Student: Which surface of the target does this antibody Fv cover?

Tutor: It lies across a beta strand, a neighbouring helix and the loop after that helix on ThiS, a thiamine biosynthesis protein from a Rhodospirillaceae bacterium. Every structure and outcome we discuss is computed, not measured.

Student: The target sequence is: MSSEKTILLRINGKAGEYVACDLLALVAEYGLDPTRRGLACALNDEVVPHEAWRQTPVKHGDKVEIVRPLAGG

The starting design is: VH: QVQLVQSGAEVKKPGSSVKVSCKASGGSLSVGDIIWVRQAPGQGLEWMGRINLLIGIKNYAQKFQGRVTITADKSTTTAYMELSSLRSEDTAVYYCARRRFDGGSRVIADWGQGTLVTVSS VL: DIQMTQSPSTLSASVGDRVTITCRASQSIYDDLAWYQQKPGKAPKLLIYKADELESGVPSRFSGSGSGTEFTLTISSLQPDDFATYYCQQYLLVTLTFGQGTKLEIK

A model of the two together, with the target as the first chain:
């Protein structure tokens, strides 16, 4: 019934509010398809392999880097 | 780019419900949020809620909590907004819209044509 | 929620005038501010995003400035096509909010 909880964190240096409990959901809420190849993520300066995204929690204040092929990476 | 096509205008009685559809087509960009905004005659824009088409996460504006239901059909890239217990003040044009990813910005750039819902009192 | 307050609510101006519309957020939204133009019977059209970035296809007489809580939209020399209603909108939060609008009318 009610809305999902939100968190404030930084993605690629930019602060924003997101509805996500893990990296996979965060990528989707950032507006990217998490099943697309070529995406890479780091959480707090540590690379997280794609297969671990669903099991990697995110929290308020985290720093996430997402590298996209179209953004020149 | 992405086209958003909405269902046609509706005339409803107070107390009933309306369900507006929004089909996304065209473009090659990944499908993200579908956002619903309404505008009563002579009034401003009012956000109602949104749904992420990939993972189904949704949020509603507090004003509409309990009366609005937003759903989606991923296979047809169509979102639906249903507003129940209609009153005359719900007479408005209902818009769907999509966010564009742009360097970390989640700005709304693509709008549907709008659907007029008239609730005669 | 973040409240967005525009001023003025209505503005009368002539072709060739320079006009400025302001938008104030109830708390900092950094630069996550968009401006839209809307003509009667039409969907809103994006003009400015990221407070000061001009959307492709929008004439260069439109500009935006500001950050934090105070923002402006400026039209440097009004043209007949510019008489419309303008809305600011924050997109920092999941809950999106719009200013109440500024109707720009021909004097």

Numbering runs sequentially along each chain, without an antibody scheme, and each variant is compared with the parent, the best design so far. What happens with heavy-chain N59S and light-chain L93R?

Tutor: This variant ranks better and becomes the parent. Light-chain Leu93 rests against target Glu17; arginine keeps that contact and adds a salt bridge. Heavy-chain residue 59 only grazes the target before and after, while nearby contacts with target Ser3 and Glu4 disappear. The new charge pair is a plausible cause, though the edits arrive together.

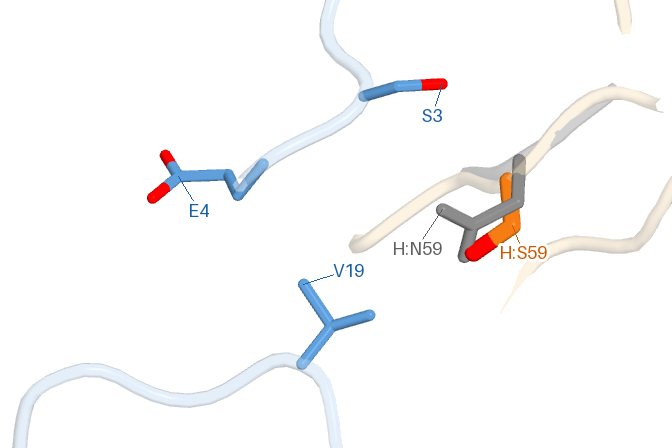
Heavy-chain N59S, with the old side chain gray, the new one orange, and target Ser3, Glu4 and Val19 blue. Here and below, any dashes link polar atoms that lie close in one sampled model; the text goes by what most predictions agree on, which may be fewer bonds.

Student: How about heavy-chain K58T with light-chain D32N?

Tutor: The ranking hardly moves, so the parent stays. Light-chain Asp32 forms a salt bridge with target Lys14, whereas the neutral asparagine merely brushes target Ala15. Heavy-chain Thr58 gains only a faint touch near the target's N-terminus. That particular salt bridge appears dispensable.

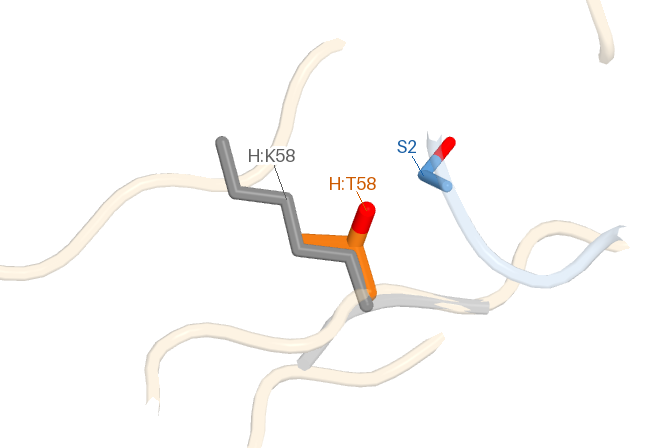
Heavy-chain K58T near target Ser2.

Student: What about F101N and S105E, both in the heavy chain?

Tutor: Together they rank higher, and both are carried forward. Heavy-chain Phe101 lies against target Tyr30, Gly31 and Leu32; the smaller asparagine keeps the Tyr30 contact and hydrogen-bonds to its backbone. Heavy-chain Ser105 has no stable partner, but the longer, negative glutamate reaches target Lys14 and forms a salt bridge. Either polar interaction, or both, could explain the gain.

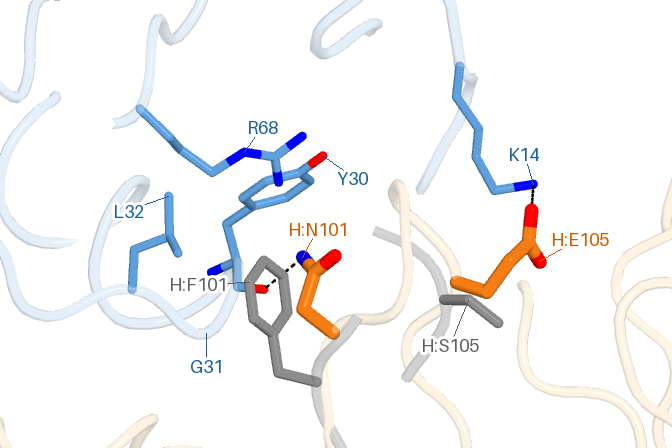
Heavy-chain F101N and S105E with target Lys14, Tyr30, Gly31, Leu32 and Arg68.

Student: And heavy-chain K58T by itself?

Tutor: It ranks level with the parent and is not kept. Neither lysine nor threonine holds a lasting contact with the target here, which probably explains the indifference.

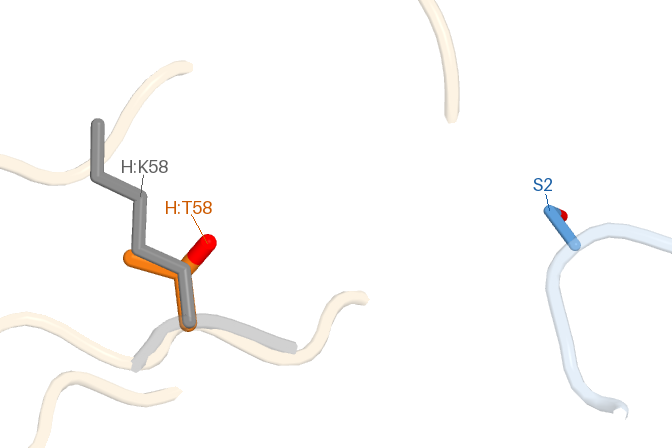
Heavy-chain K58T with target Ser2.

Student: What does light-chain D32S do?

Tutor: It ranks better and joins the parent. The salt bridge to target Lys14 becomes a hydrogen bond, and light-chain Leu92 gains contact with target Ala15. With light-chain Asp31 and heavy-chain Glu105 already pairing with that lysine, a small hydroxyl may suit the site better than another carboxylate. The earlier asparagine variant, which lacks Glu105, brings no gain, so size or surroundings may matter alongside charge.

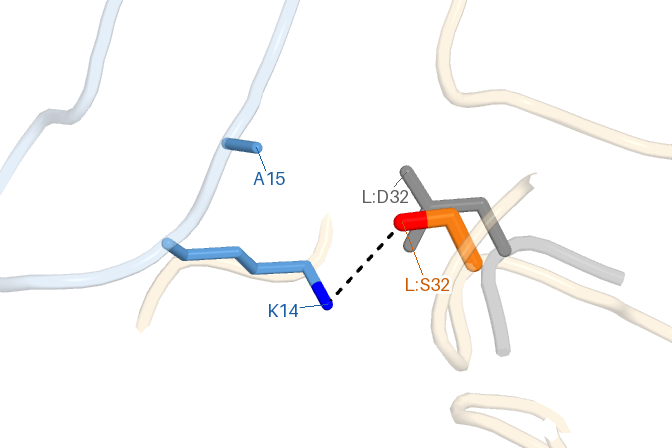
Light-chain D32S beside target Lys14 and Ala15.

Student: How do heavy-chain G32R and E105D fare?

Tutor: They rank about the same, and neither is retained. Heavy-chain residue 32 skims target Gly31 as glycine, and also target Asp33 as arginine, without forming a salt bridge. The shorter heavy-chain Asp105 keeps the charge pair with target Lys14 but loses the packing against it. Other contacts come and go, and either acid seems workable.

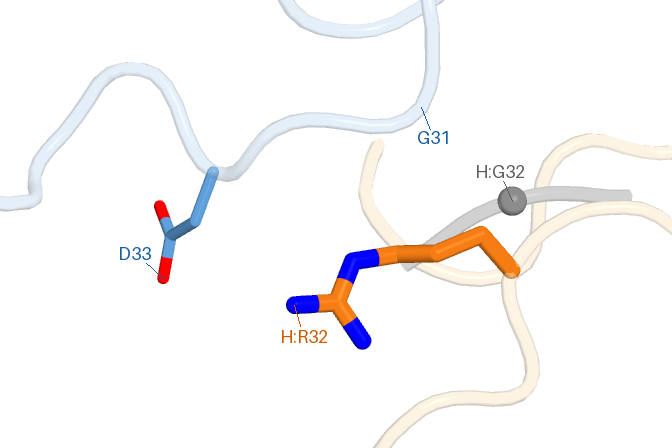
Heavy-chain G32R near target Gly31 and Asp33.

Student: What comes of light-chain L92A with R93L?

Tutor: The pair ranks worse and is dropped. Light-chain Leu92 touches target Ala15 and makes a backbone-to-backbone hydrogen bond with target Glu17; with alanine, both are gone. Returning light-chain residue 93 to leucine also removes its salt bridge to Glu17. Both changes plausibly loosen the modelled hold on this strand, in unknown shares.

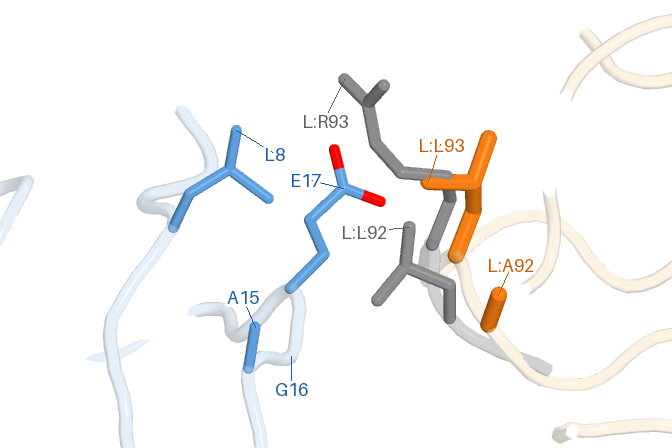
Light-chain L92A and R93L with target Leu8, Ala15, Gly16 and Glu17.

Student: And heavy-chain E105W?

Tutor: Tryptophan ranks lower, so glutamate stays. The ring still lies against target Lys14 but cannot supply a salt bridge. Light-chain Asp31 and Ser32 also lose their bonds to that lysine, suggesting that a bulky, uncharged group disturbs the whole polar cluster.

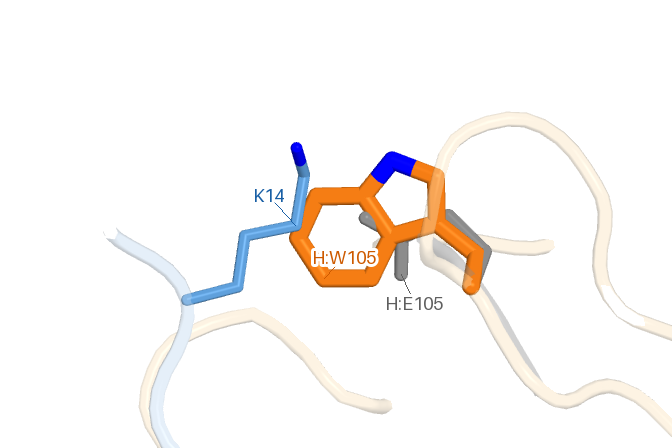
Heavy-chain E105W beside target Lys14.

Student: What about heavy-chain N101I plus light-chain V94M?

Tutor: This variant ranks worse than the parent, which stands. Heavy-chain Ile101 still touches target Tyr30, but lacks the amide that bonds to its backbone. Light-chain Met94 retains most of valine's contacts while losing target Val19. Heavy-chain Arg106 also gives up its hydrogen bond to target Tyr18 and its contact with target Tyr30. Neither edit can be blamed alone.

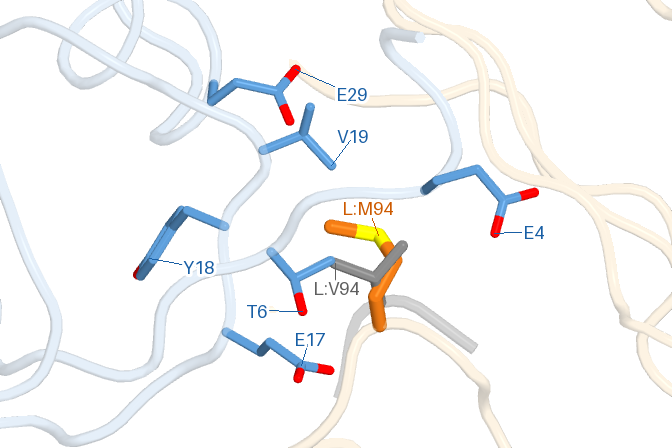
Light-chain V94M among target Glu4, Thr6, Glu17, Tyr18, Val19 and Glu29.

Student: How does heavy-chain L54T compare?

Tutor: Its rank is essentially unchanged, and leucine remains. Leucine sits against target Asp33 and Pro34, while threonine meets target Ala28 and Pro34. Trading one contact for another seems to even out along this loop.

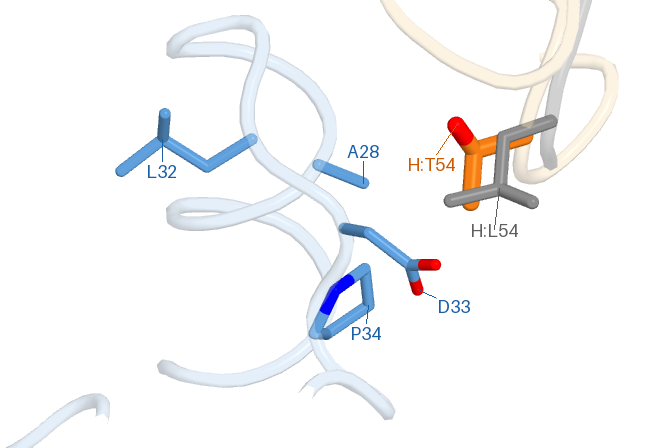
Heavy-chain L54T with target Ala28, Leu32, Asp33 and Pro34.

Student: And heavy-chain S59N together with light-chain V94N?

Tutor: That combination ranks lower and is set aside. Light-chain Val94 nestles among target Thr6, Glu17, Tyr18 and Val19. Asparagine keeps only the Glu17 contacts, including the hydrogen bond from its own backbone. Heavy-chain residue 59 just grazes target Val19 either way, so the likelier cause is a polar side chain replacing valine's nonpolar fit, though this variant does not isolate it.

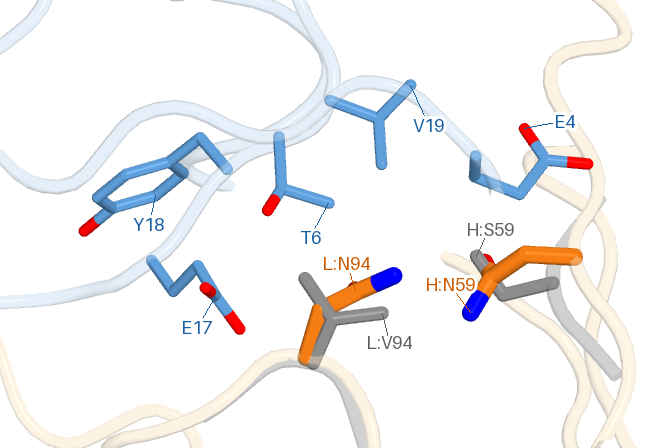
Light-chain V94N and heavy-chain S59N with target Glu4, Thr6, Glu17, Tyr18 and Val19.

Student: What does heavy-chain I57V change?

Tutor: It ranks alongside the parent and is not adopted. Valine is a carbon smaller than isoleucine yet still reaches target Val19 and Glu29, so that carbon seems to contribute little.

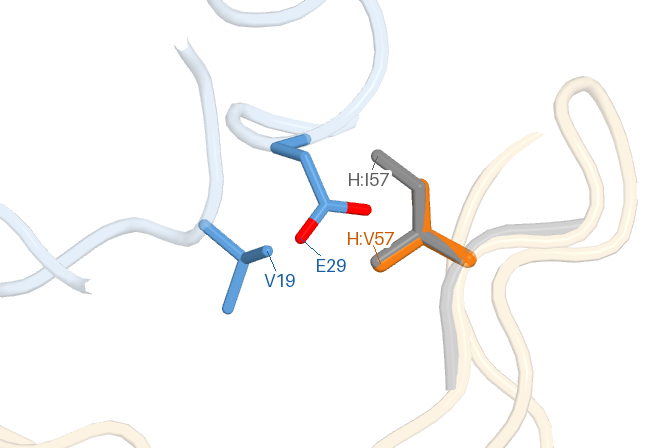
Heavy-chain I57V beside target Val19 and Glu29.

Student: How about heavy-chain I57Y with light-chain L92R?

Tutor: They rank far worse, and both are discarded. Heavy-chain Tyr57 keeps isoleucine's contacts and extends to target Ala25. Light-chain Arg92 touches target Ala15 and bonds to its backbone, but loses the backbone pairing with target Glu17. Heavy-chain Asn101, Glu105 and Arg106 each lose an interaction too. The larger side chains may shift the antibody's seating, at a cost that the new contacts do not repay.

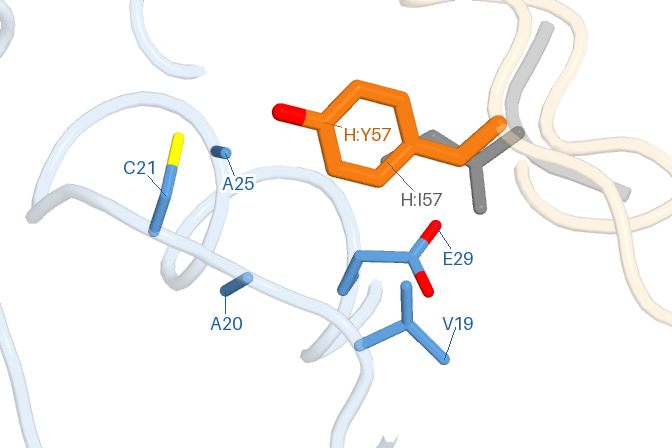
Heavy-chain I57Y with target Val19, Ala20, Cys21, Ala25 and Glu29.

Student: And heavy-chain I57K?

Tutor: There is no real change in rank, so isoleucine stays. Lysine keeps the contact with target Val19, presumably through its hydrocarbon stem, but loses target Glu29, which heavy-chain Ile55 picks up. Despite the opposite charges, the lysine forms no salt bridge with that glutamate.

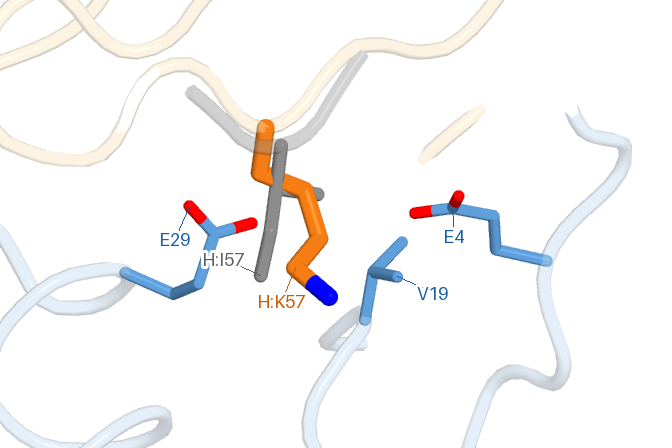
Heavy-chain I57K near target Glu4, Val19 and Glu29.

Student: What happens with heavy-chain V31I and N101Y?

Tutor: The variant roughly ties with the parent, which carries on. Heavy-chain residue 31 touches target Asp33 in either form. Heavy-chain Tyr101 loses the hydrogen bond to the backbone of target Tyr30, but covers both that residue and target Gly31. Broader packing may compensate, so asparagine's bond does not look essential.

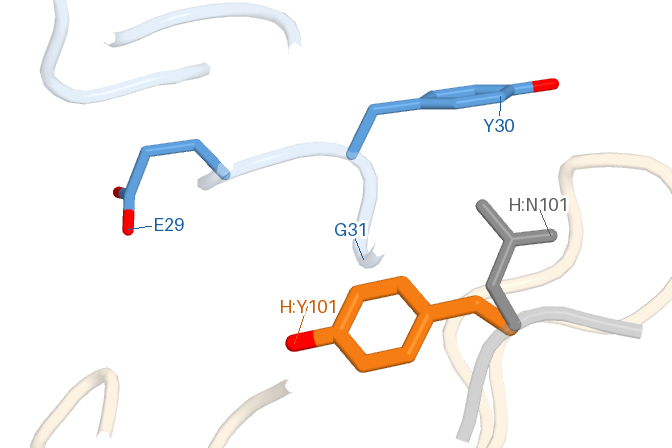
Heavy-chain N101Y beside target Glu29, Tyr30 and Gly31.

Student: What about heavy-chain R50G with light-chain Y91M?

Tutor: This one ranks far lower and is rejected. The prediction cannot place the antibody reliably, so there are no new contacts to interpret. In the parent, heavy-chain Arg50 forms a salt bridge with target Glu29, while light-chain Tyr91 scarcely reaches target Lys14. Glycine removes that bridge and may leave the repulsion between Glu29 and heavy-chain Asp33 unbalanced. That is a reasonable suspect, but the tyrosine could also matter by supporting the antibody's loops.

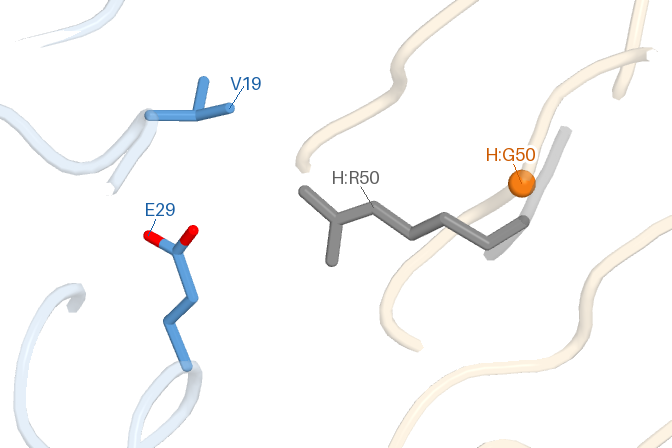
Heavy-chain R50G with target Val19 and Glu29.

Student: How do heavy-chain L54I and G104E do?

Tutor: They rank much like the parent and are not taken up. Heavy-chain residue 54 moves from target Asp33 and Pro34 to Ala28, Gly31 and Leu32. Heavy-chain Glu104 hydrogen-bonds to target Asn12, whereas glycine hardly meets the target. Meanwhile, heavy-chain Asn101 shifts from target Tyr30 to Gly31 and Arg68, and heavy-chain Arg106 loses its bond to the backbone of target Glu17. Gains and losses apparently cancel.

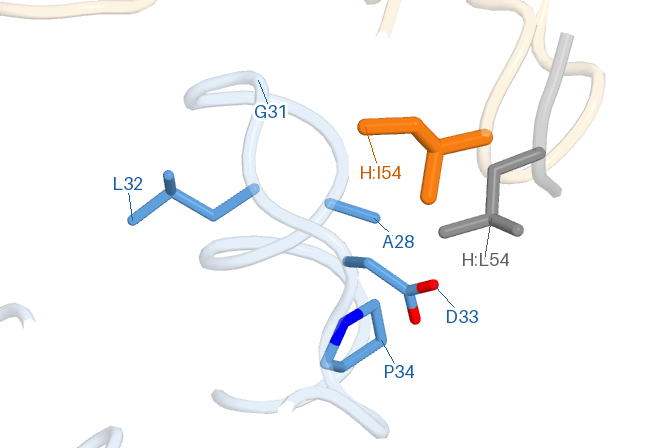
Heavy-chain L54I with target Ala28, Gly31, Leu32, Asp33 and Pro34.

Student: And light-chain T95K?

Tutor: The rank holds steady, and threonine stays. Both side chains make only glancing contact with target Glu17, so the added positive charge seems to find no partner.

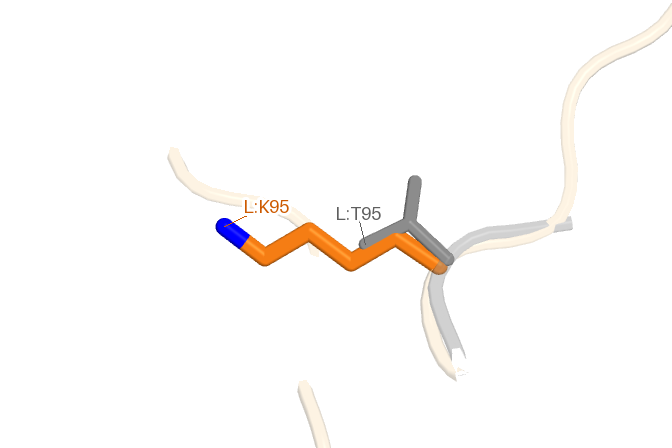
Light-chain T95K, with no target residue near enough to be drawn.

Student: Which design ranks highest overall?

Tutor: The one carrying heavy-chain N59S, F101N and S105E with light-chain D32S and L93R. It ranks far better than the start, and its interface is predicted with confidence. Its sequence is: VH: QVQLVQSGAEVKKPGSSVKVSCKASGGSLSVGDIIWVRQAPGQGLEWMGRINLLIGIKSYAQKFQGRVTITADKSTTTAYMELSSLRSEDTAVYYCARRRNDGGERVIADWGQGTLVTVSS VL: DIQMTQSPSTLSASVGDRVTITCRASQSIYDSLAWYQQKPGKAPKLLIYKADELESGVPSRFSGSGSGTEFTLTISSLQPDDFATYYCQQYLRVTLTFGQGTKLEIK

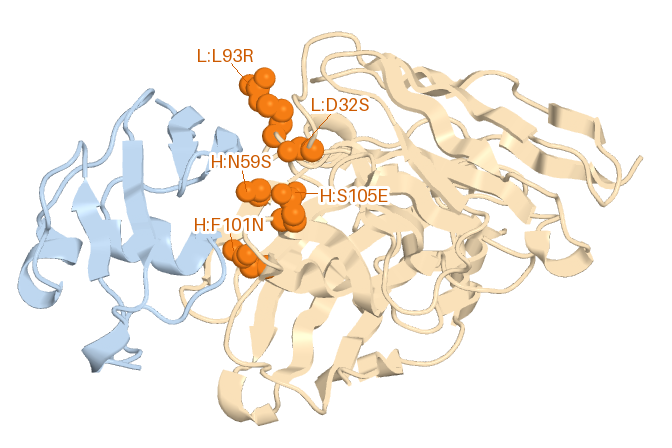
The whole final complex, with the target pale blue, the binder pale orange and the side chains that differ from the start as orange spheres.

Student: So what does this target want from a binder?

Tutor: The predictions favor complementary partners for target Lys14, Glu17 and Glu29. Around Lys14, that means acids at heavy-chain 105 and light-chain 31, with a small hydroxyl at light-chain 32. Glu17 pairs with light-chain Arg93, and Glu29 with heavy-chain Arg50, supported by a hydrogen bond from heavy-chain Asn52.

Along the target's strand, they favor the nonpolar light-chain Leu92 and Val94, which combine side-chain packing with backbone hydrogen bonds, while heavy-chain Arg106 bonds to target Glu17 and Tyr18. Against target Tyr30, heavy-chain 101 accommodates a hydrogen-bonding asparagine or a broad tyrosine. Heavy-chain 54, 57 and 58 and light-chain 95 tolerate some substitution without gaining from it.

The predictions disfavor tryptophan in place of the acid at heavy-chain 105. They also caution against replacing light-chain Leu92 or Val94, or removing the arginines at heavy-chain 50 and light-chain 93. Those warnings rest on paired edits, so partners such as heavy-chain I57Y and N101I and light-chain Y91M remain suspect too. Simply placing a charge near its opposite brings no predicted gain here when no salt bridge forms.